User: The target is G-type lectin S-receptor-like serine/threonine-protein kinase SD3-1 (SD31) from Arabidopsis thaliana.

Target sequence: EIQLGSKLVVGENTLWVSNNGDFALGFFNPPGLLNRFSIGIWFNSNSIPYDQRKVVWVAGAGVVVSDNSSYFELTRNGELVLFDSLLGVPVWNSKTNRFSVSSALLRDDGNLVLLKDREEIVWQSFG

Starting antibody Fv: VH: QVQLQESGPGLVKPSQTLSLTCSFSGFSLSTRGYYVGWIRQPSGKGLEWLAHIYYSGYTSYNPSLKSRLTISKDTSKNQVSLKITSVTAADTAVYFCARVRYDWFRGYYGMDVWGQGTLVTVSS VL: DIQMTQSTSSLSASVGDRVTITCRASQSISNYLSWYQQKPGKAVKLLIYDASNLETGVPSRFSGSGSGTDYTLTISSLQQEDFATYFCQQYDNYPLTFGQGTKLEIK

Predicted structure:
């Protein structure tokens, strides 16, 4: 379960992983772009190289950041924010700051969900 | 020891297809981590990137030449090939192949090993 | 296309000199820049990647710096083997583009 304040940074080898390990969420370099990075969810099989794993969701329909200090955060006010540190602005957010989000979960079906009271789904990536 | 070696015809007539092969050792395109690319340098001029290919088969081409270029690989032979169709005198150059580092998380970060180049002259 | 400009095409120096070679991009390239050394009859050698990271096996007298559009390669104490042509290359956006080179010659 992903707590408020959790953050992923471009170039760090850290991921949000589903409980059974089948899905991962992290930064990746989309095909056809040099050093541009998106947040995506992909099938997370140890036997498949990362760049052959199928990406099943991309934040903001593929918006990108370019700087190694850019990040993806579940903010203290319950938003998922993709932030471009070079431009100093968010390039995408979930718009959930009034949904009383308590945590996030990457489910074993690959669906990223935002939870109220750690139980009620108030936002989801498959939507 | 990582090495790349270019081979080509030396001389090609205008309007023909130029075929180049990059043979390499010390790494393979059977697994992630590298592109192999082609760069050319006309006499007395700067370097021009042409294309590169990833182990997965993914390719990128210089858009100014894209309609004439085809890059392909033979993973079992550790070879990457480049074809340039409808050549003219402007295609006379030294052609280099190079290994390019790439990572899913980090992206592209340098052409770390180059071949010594092969001269191709387009002349009638 | 991102144009890379090396304003100095040729530079004369002596062994022991500190040498600085510059490279300017036509737009910000976010430190996605590499430096290469080219000598006749030898394979091109990667020196620096990501503007400032020294490639493994490259002597520590080489260093890279810069940001945005302006980048430099510095050789702190020139050695006999450093006489060569040096060029920069950006990998911020396709197509990949190179500076035209700076030839470092014996004074």
């Amino acid at each position: 379960e992903i707590q408020l304040g959790s953050k992923l940074v471009v170039g760090e080898n850290t991921l949000w992983v589903s409980n059974n390990g089948d899905f991962a969420l992290g930064f990746f370099n989309p095909p056809g772009l040099l050093n541009r990075f998106s947040i995506g969810i992909w099938f997370n099989s140890n036997s498949i190289p990362y760049d052959q794993r199928k990406v099943v969701w991309v934040a903001g329909a593929g918006v990108v950041v370019s700087d190694n200090s850019s990040y993806f955060e579940l903010t203290r006010n319950g938003e998922l924010v993709l932030f471009d540190s070079l431009l100093g602005v968010p390039v995408w957010n979930s718009k959930t700051n009034r949904f009383s989000v308590s945590s996030a979960l990457l489910r074993d079906d690959g669906n990223l969900v935002l939870l109220k009271d750690r139980e009620e789904i108030v936002w989801q990536s498959f939507g | 020891q990582v090495q790349l070696q270019e081979s080509g015809p030396g001389l090609v007539k205008p309007s023909q297809t130029l075929s180049l092969t990059c043979s390499f050792s010390g790494f393979s395109l059977s697994t992630r981590g590298y592109y192999v690319g082609w760069i050319r340098q006309p006499s007395g001029k700067g370097l021009e990137w042409l294309a590169h290919i990833y182990y997965s088969g993914y390719t990128s081409y210089n858009p100014s030449l894209k309609s004439r270029l085809t890059i392909s690989k033979d993973t079992s032979k550790n070879q990457v090939s480049l074809k340039i169709t409808s050549v003219t005198a402007a295609d006379t150059a030294v052609y280099f192949c190079a290994r390019v580092r790439y990572d899913w998380f980090r992206g592209y970060y340098g052409m770390d090993v180059w071949g010594q180049g092969t001269l191709v002259t387009v002349s009638s | 296309d991102i144009q890379m400009t090396q304003s100095t095409s040729s530079l004369s120096a002596s062994v022991g000199d500190r040498v600085t070679i510059t490279c300017r991009a036509s737009q910000s390239i976010s430190n996605y820049l590499s430096w290469y050394q080219q000598k006749p009859g030898k394979a091109v050698k990667l020196l620096i990647y990501d503007a400032s990271n020294l490639e493994t096996g490259v002597p520590s007298r080489f260093s890279g710096s810069g940001s945005g559009t302006d980048y430099t390669l510095t050789i702190s104490s020139l050695q006999q083997e450093d006489f060569a042509t040096y060029f920069c290359q950006q990998y911020d956006n396709y197509p990949l583009t190179f500076g035209q080179g700076t030839k470092l010659e014996i004074k």

All structures and outcomes here are computed predictions, untested by experiment.

With each chain numbered sequentially, what does heavy-chain Y108W/Y109T/G110A do in the first trial?

Expert: It ranks far lower than the start, which remains the parent. Heavy-chain W108, like the tyrosine, rests against target L34 and hydrogen-bonds through its backbone to target N35. Positions 109 and 110 have no lasting target contact before or after. Elsewhere, heavy-chain Y55 loses its hydrogen bond to target Q52, a small change for so large a drop.

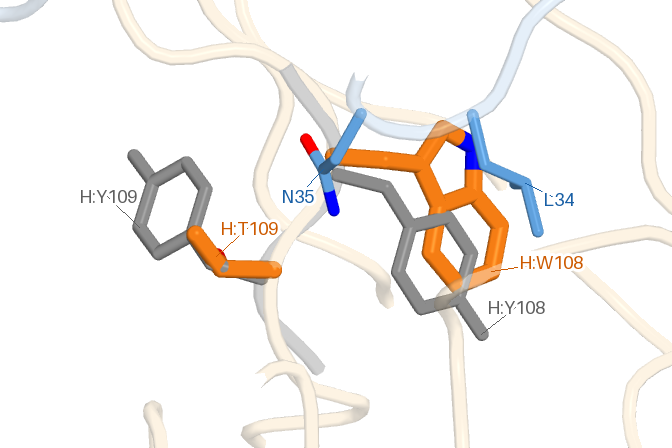
Heavy-chain Y108W/Y109T near target L34 and N35, with old side chains gray, new ones orange and target residues blue. Each close-up shows one of several predicted models, with close polar atoms joined by dashes; a bond that most other predictions lack is treated as absent in the text.

User: And heavy-chain Y109T/G110A alone?

Expert: That ranks about level, so the parent stays. Neither position engages the target, though light-chain Y32 loses a hydrogen bond to the target S66 backbone. The comparison implicates Y108W in the previous loss, perhaps because the larger indole fits poorly beside target L34.

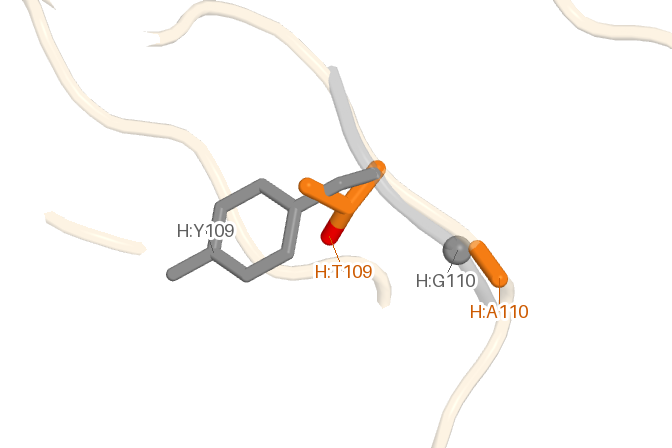
Heavy-chain Y109T/G110A, with no target residue near enough to draw.

User: What about heavy-chain R32T/Y58I/R106Q?

Expert: This is a large predicted gain and becomes the parent. Heavy-chain T32 keeps the arginine's packing against target P49 and adds a hydrogen bond to target D51, whose carboxylate suits a hydroxyl. Heavy-chain I58 touches target P31, where the tyrosine covered both P31 and G32. Heavy-chain Q106 hydrogen-bonds to target N13, whereas the arginine only grazed target N35 and F37.

Heavy-chain Y54 and Y102 also settle against target P31, and heavy-chain Y35 bonds to the target G32 backbone, although heavy-chain Y102 and light-chain Y32 each lose a hydrogen bond. A closer fit around this target loop may explain the gain, but no single edit can be credited.

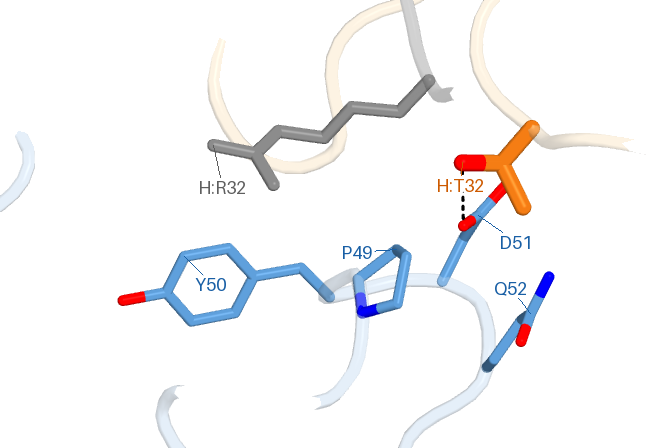
Heavy-chain R32T beside target P49, Y50, D51 and Q52.

User: How does heavy-chain Y102T fare?

Expert: Predicted affinity decreases, and the edit is dropped. The tyrosine lies against target N29 and P31 and hydrogen-bonds to the N29 backbone. Threonine keeps none of this, probably being too short. New backbone hydrogen bonds around target D51 and Q52 apparently do not compensate.

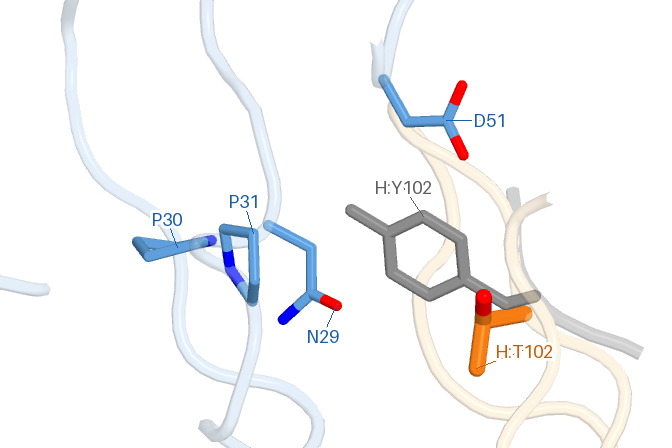
Heavy-chain Y102T with target N29, P30, P31 and D51.

User: What happens with heavy-chain Q106V and light-chain S30F?

Expert: The ranking hardly moves, and neither is kept. Valine cannot make the glutamine's hydrogen bond to target N13, while phenylalanine packs against target L86, which the serine only brushed. Light-chain Y32 and D92 gain hydrogen bonds to target N35, but heavy-chain Y108 loses its own, and the salt bridge from light-chain D92 to target R36 disappears. These changes may cancel out.

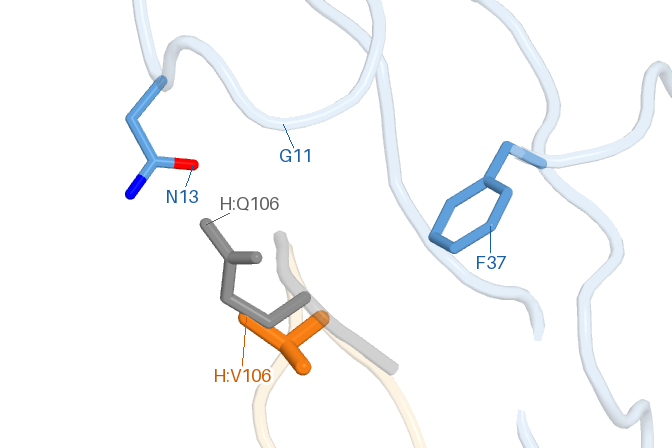
Heavy-chain Q106V near target G11, N13 and F37.

User: What does heavy-chain Y109T/G110A do on the current parent?

Expert: Here it ranks higher and is carried forward. Both positions still lack a stable target contact, so the contacts do not explain the gain. The pair may influence the shape of CDR-H3 in a way that helps only alongside heavy-chain R32T/Y58I/R106Q.

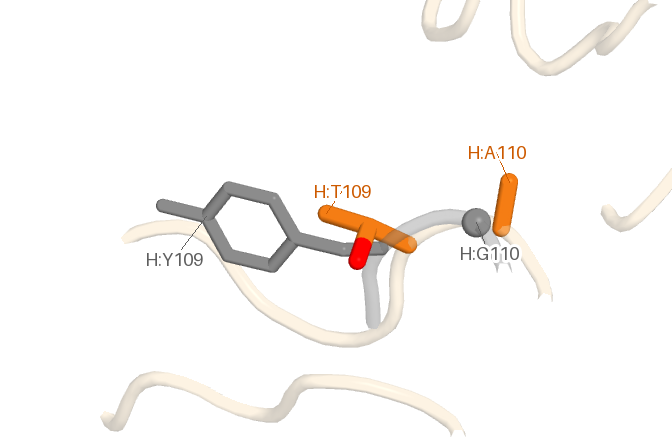
Heavy-chain Y109T/G110A, with no target residue within drawing range.

User: How about heavy-chain T31Y/I58Y/W104F with light-chain D92K/N93F?

Expert: It is far inferior by the score, so the parent stands. Heavy-chain W104 nestles among target F28, W42, Y50, D51 and V55. Phenylalanine keeps most of this, and the backbone bond to target N29, but no longer reaches V55. Light-chain D92K gives up the salt bridge and backbone bond to target R36, bonding to target N35 instead.

Heavy-chain Y31 gains packing against target Q52, heavy-chain Y58 still meets target P31, and light-chain position 93 remains peripheral. The smaller ring and reversed charge are plausible causes, but neither is isolated.

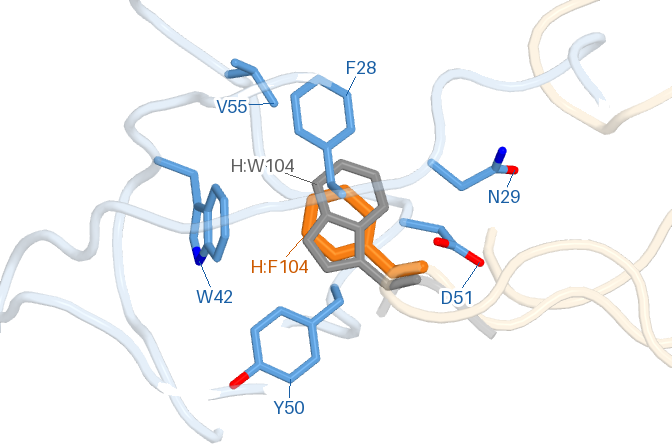
Heavy-chain W104F among target F28, N29, W42, Y50, D51 and V55.

User: And heavy-chain W104L/Q106A with light-chain N93E/Y94F?

Expert: The predicted loss is large, and all are discarded. Leucine holds on to target F28, V55 and the N29 backbone but loses W42, Y50 and D51. Alanine forfeits the glutamine's hydrogen bonds to target N13 and the G11 backbone. Light-chain F94 still touches target L34 but lacks the hydroxyl for bonding to the target G32 backbone, and light-chain E93 scarcely meets the target. Both trials that shrink heavy-chain W104 fall sharply, suggesting that its pocket prefers a full indole, though other edits accompany each.

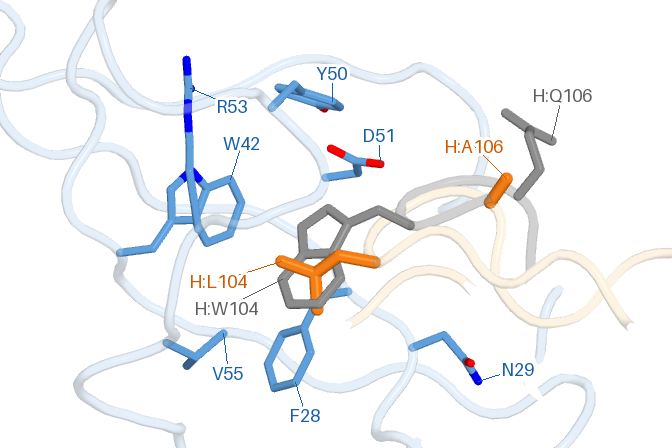
Heavy-chain W104L/Q106A with target residues including F28, W42, Y50, D51 and V55.

User: What comes of heavy-chain T32S with light-chain Y94W?

Expert: Predicted affinity is essentially unchanged, and the parent stays. Serine preserves the hydrogen bond to target D51, packing there instead of against target P49. Tryptophan, like tyrosine, covers target L34 and bonds to the target G32 backbone. Although heavy-chain Y55 and light-chain L96 lose contacts, both edits retain a hydrogen-bond donor, which may be why they are tolerated.

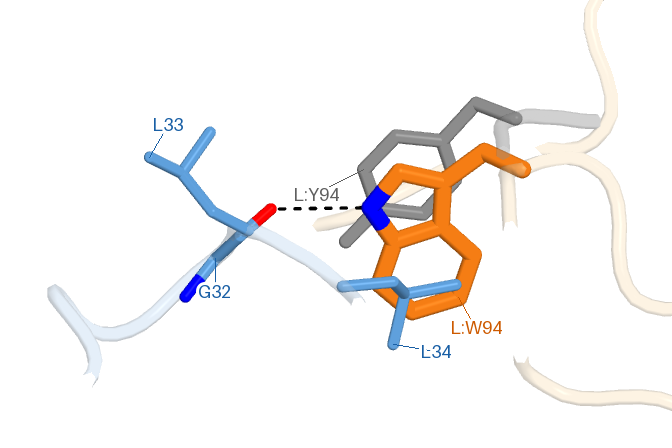
Light-chain Y94W beside target G32, L33 and L34.

User: What about heavy-chain S30T/T32S/S60N/Q106R with light-chain D92N?

Expert: This ranks slightly higher and becomes the parent. Heavy-chain N60 hydrogen-bonds to the backbone of target G32, a residue the shorter serine only skimmed. Heavy-chain R106 exchanges the bonds to target G11 and N13 for a salt bridge with target D67. Light-chain N92 gives up target R36 for a hydrogen bond to target N35.

Heavy-chain S32 loses the threonine's hold on target P49 and D51, heavy-chain position 30 stays off the interface, and some neighboring contacts lapse. Such trades fit a small net gain that belongs to the whole set.

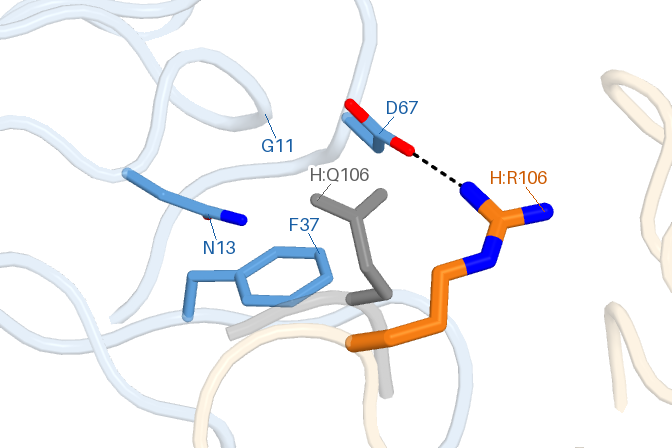
Heavy-chain Q106R with target G11, N13, F37 and D67.

User: How does heavy-chain T30S/G37S with light-chain S30T compare?

Expert: It roughly ties with the parent and is not adopted. Neither heavy-chain position holds a target contact before or after. Light-chain T30 turns a glancing contact with target N35 into a hydrogen bond, while heavy-chain Y102 slips off target D51.

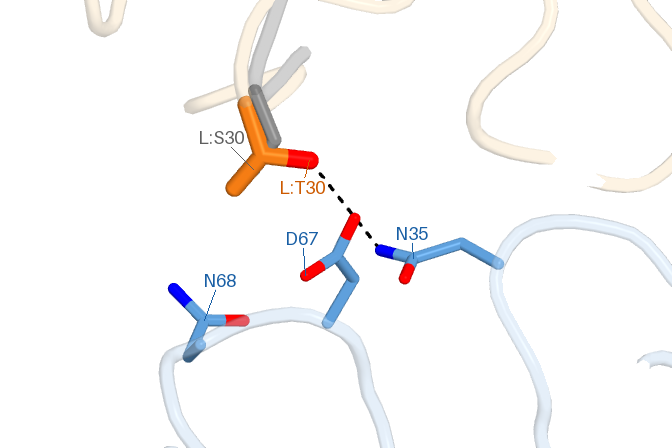
Light-chain S30T near target N35, D67 and N68.

User: What does heavy-chain T31Y/F105V do?

Expert: It ranks lower and is dropped. Heavy-chain F105 spans target N13, L15, W42 and Y50, whereas valine reaches only N13, and neighboring heavy-chain W104 loses target Y50 and D51. Heavy-chain Y31 also lacks the threonine's backbone hydrogen bond to target Q52. Uncovering the largely hydrophobic patch is a plausible cause, though either edit could contribute.

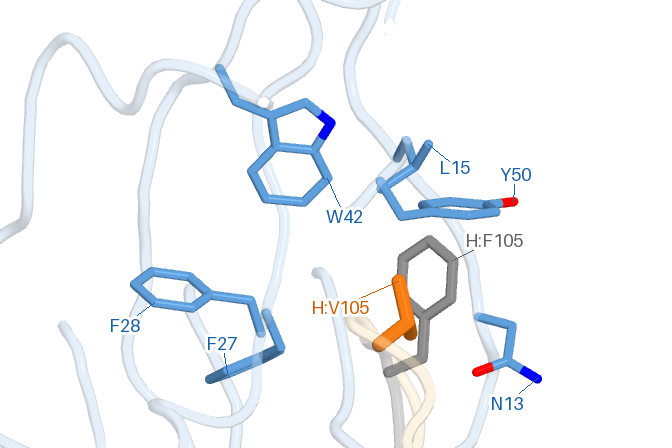
Heavy-chain F105V among target N13, L15, F27, F28, W42 and Y50.

User: And heavy-chain T30S with light-chain S34N?

Expert: There is no clear predicted gain or loss, so the parent is retained. Light-chain Y94 loses its packing against target G32, but neither edited position engages the target in either form, which probably explains the level result.

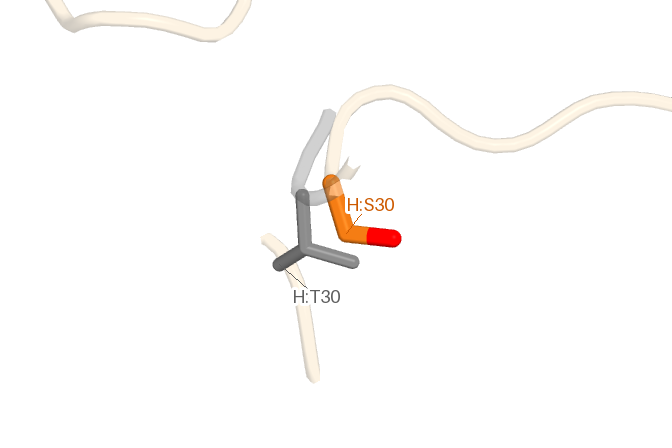
Heavy-chain T30S, with no target residue close enough to show.

User: What happens with heavy-chain T31M?

Expert: It is about equal by the score and is not kept. Methionine replaces the backbone hydrogen bond to target Q52 with packing against target P49 and Q52. That bond seems replaceable, which points toward heavy-chain F105V in the earlier loss, although tyrosine at position 31 may carry its own cost.

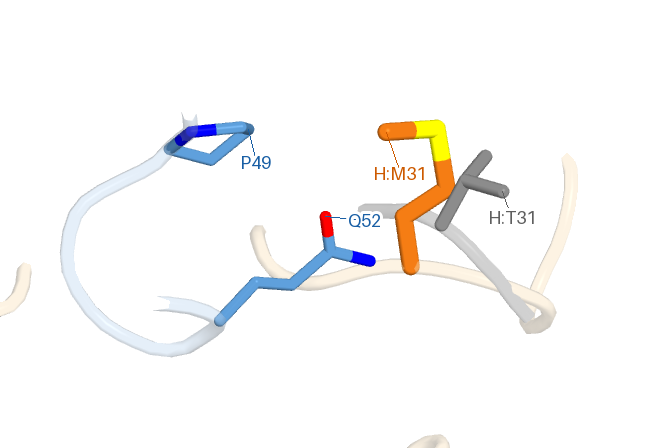
Heavy-chain T31M beside target P49 and Q52.

User: Which design ranks highest overall?

Expert: The current parent, which ranks far higher than the start and has a confidently predicted interface. It carries heavy-chain S30T/R32S/Y58I/S60N/Y109T/G110A and light-chain D92N, with heavy-chain position 106 back at arginine.

Final sequence: VH: QVQLQESGPGLVKPSQTLSLTCSFSGFSLTTSGYYVGWIRQPSGKGLEWLAHIYYSGITNYNPSLKSRLTISKDTSKNQVSLKITSVTAADTAVYFCARVRYDWFRGYTAMDVWGQGTLVTVSS VL: DIQMTQSTSSLSASVGDRVTITCRASQSISNYLSWYQQKPGKAVKLLIYDASNLETGVPSRFSGSGSGTDYTLTISSLQQEDFATYFCQQYNNYPLTFGQGTKLEIK

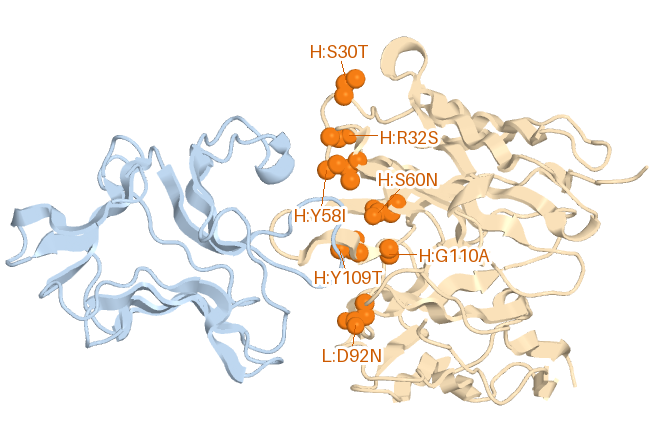
The final complex, with the target pale blue, the binder pale orange and side chains that differ from the start as orange spheres.

User: What does this target want from a binder?

Expert: The predictions favor large aromatics in CDR-H3: heavy-chain Y102 against target N29 and P31, heavy-chain W104 among target F28, W42, Y50 and V55, and heavy-chain F105 over target L15, W42 and Y50. Of these, only heavy-chain Y102 is edited alone.

Around target P31 and G32, the predictions favor packing from heavy-chain Y54 and I58, with hydrogen-bond donors at heavy-chain 35 and 60 and light-chain 94. The higher-ranked designs have a small hydroxyl residue at heavy-chain 32, glutamine or arginine at heavy-chain 106, and aspartate or asparagine at light-chain 92. Heavy-chain Y109T/G110A helps depending on the background.

The predictions argue against shrinking the central aromatics, enlarging heavy-chain Y108 to tryptophan and, less certainly, placing lysine at light-chain 92 near target R36.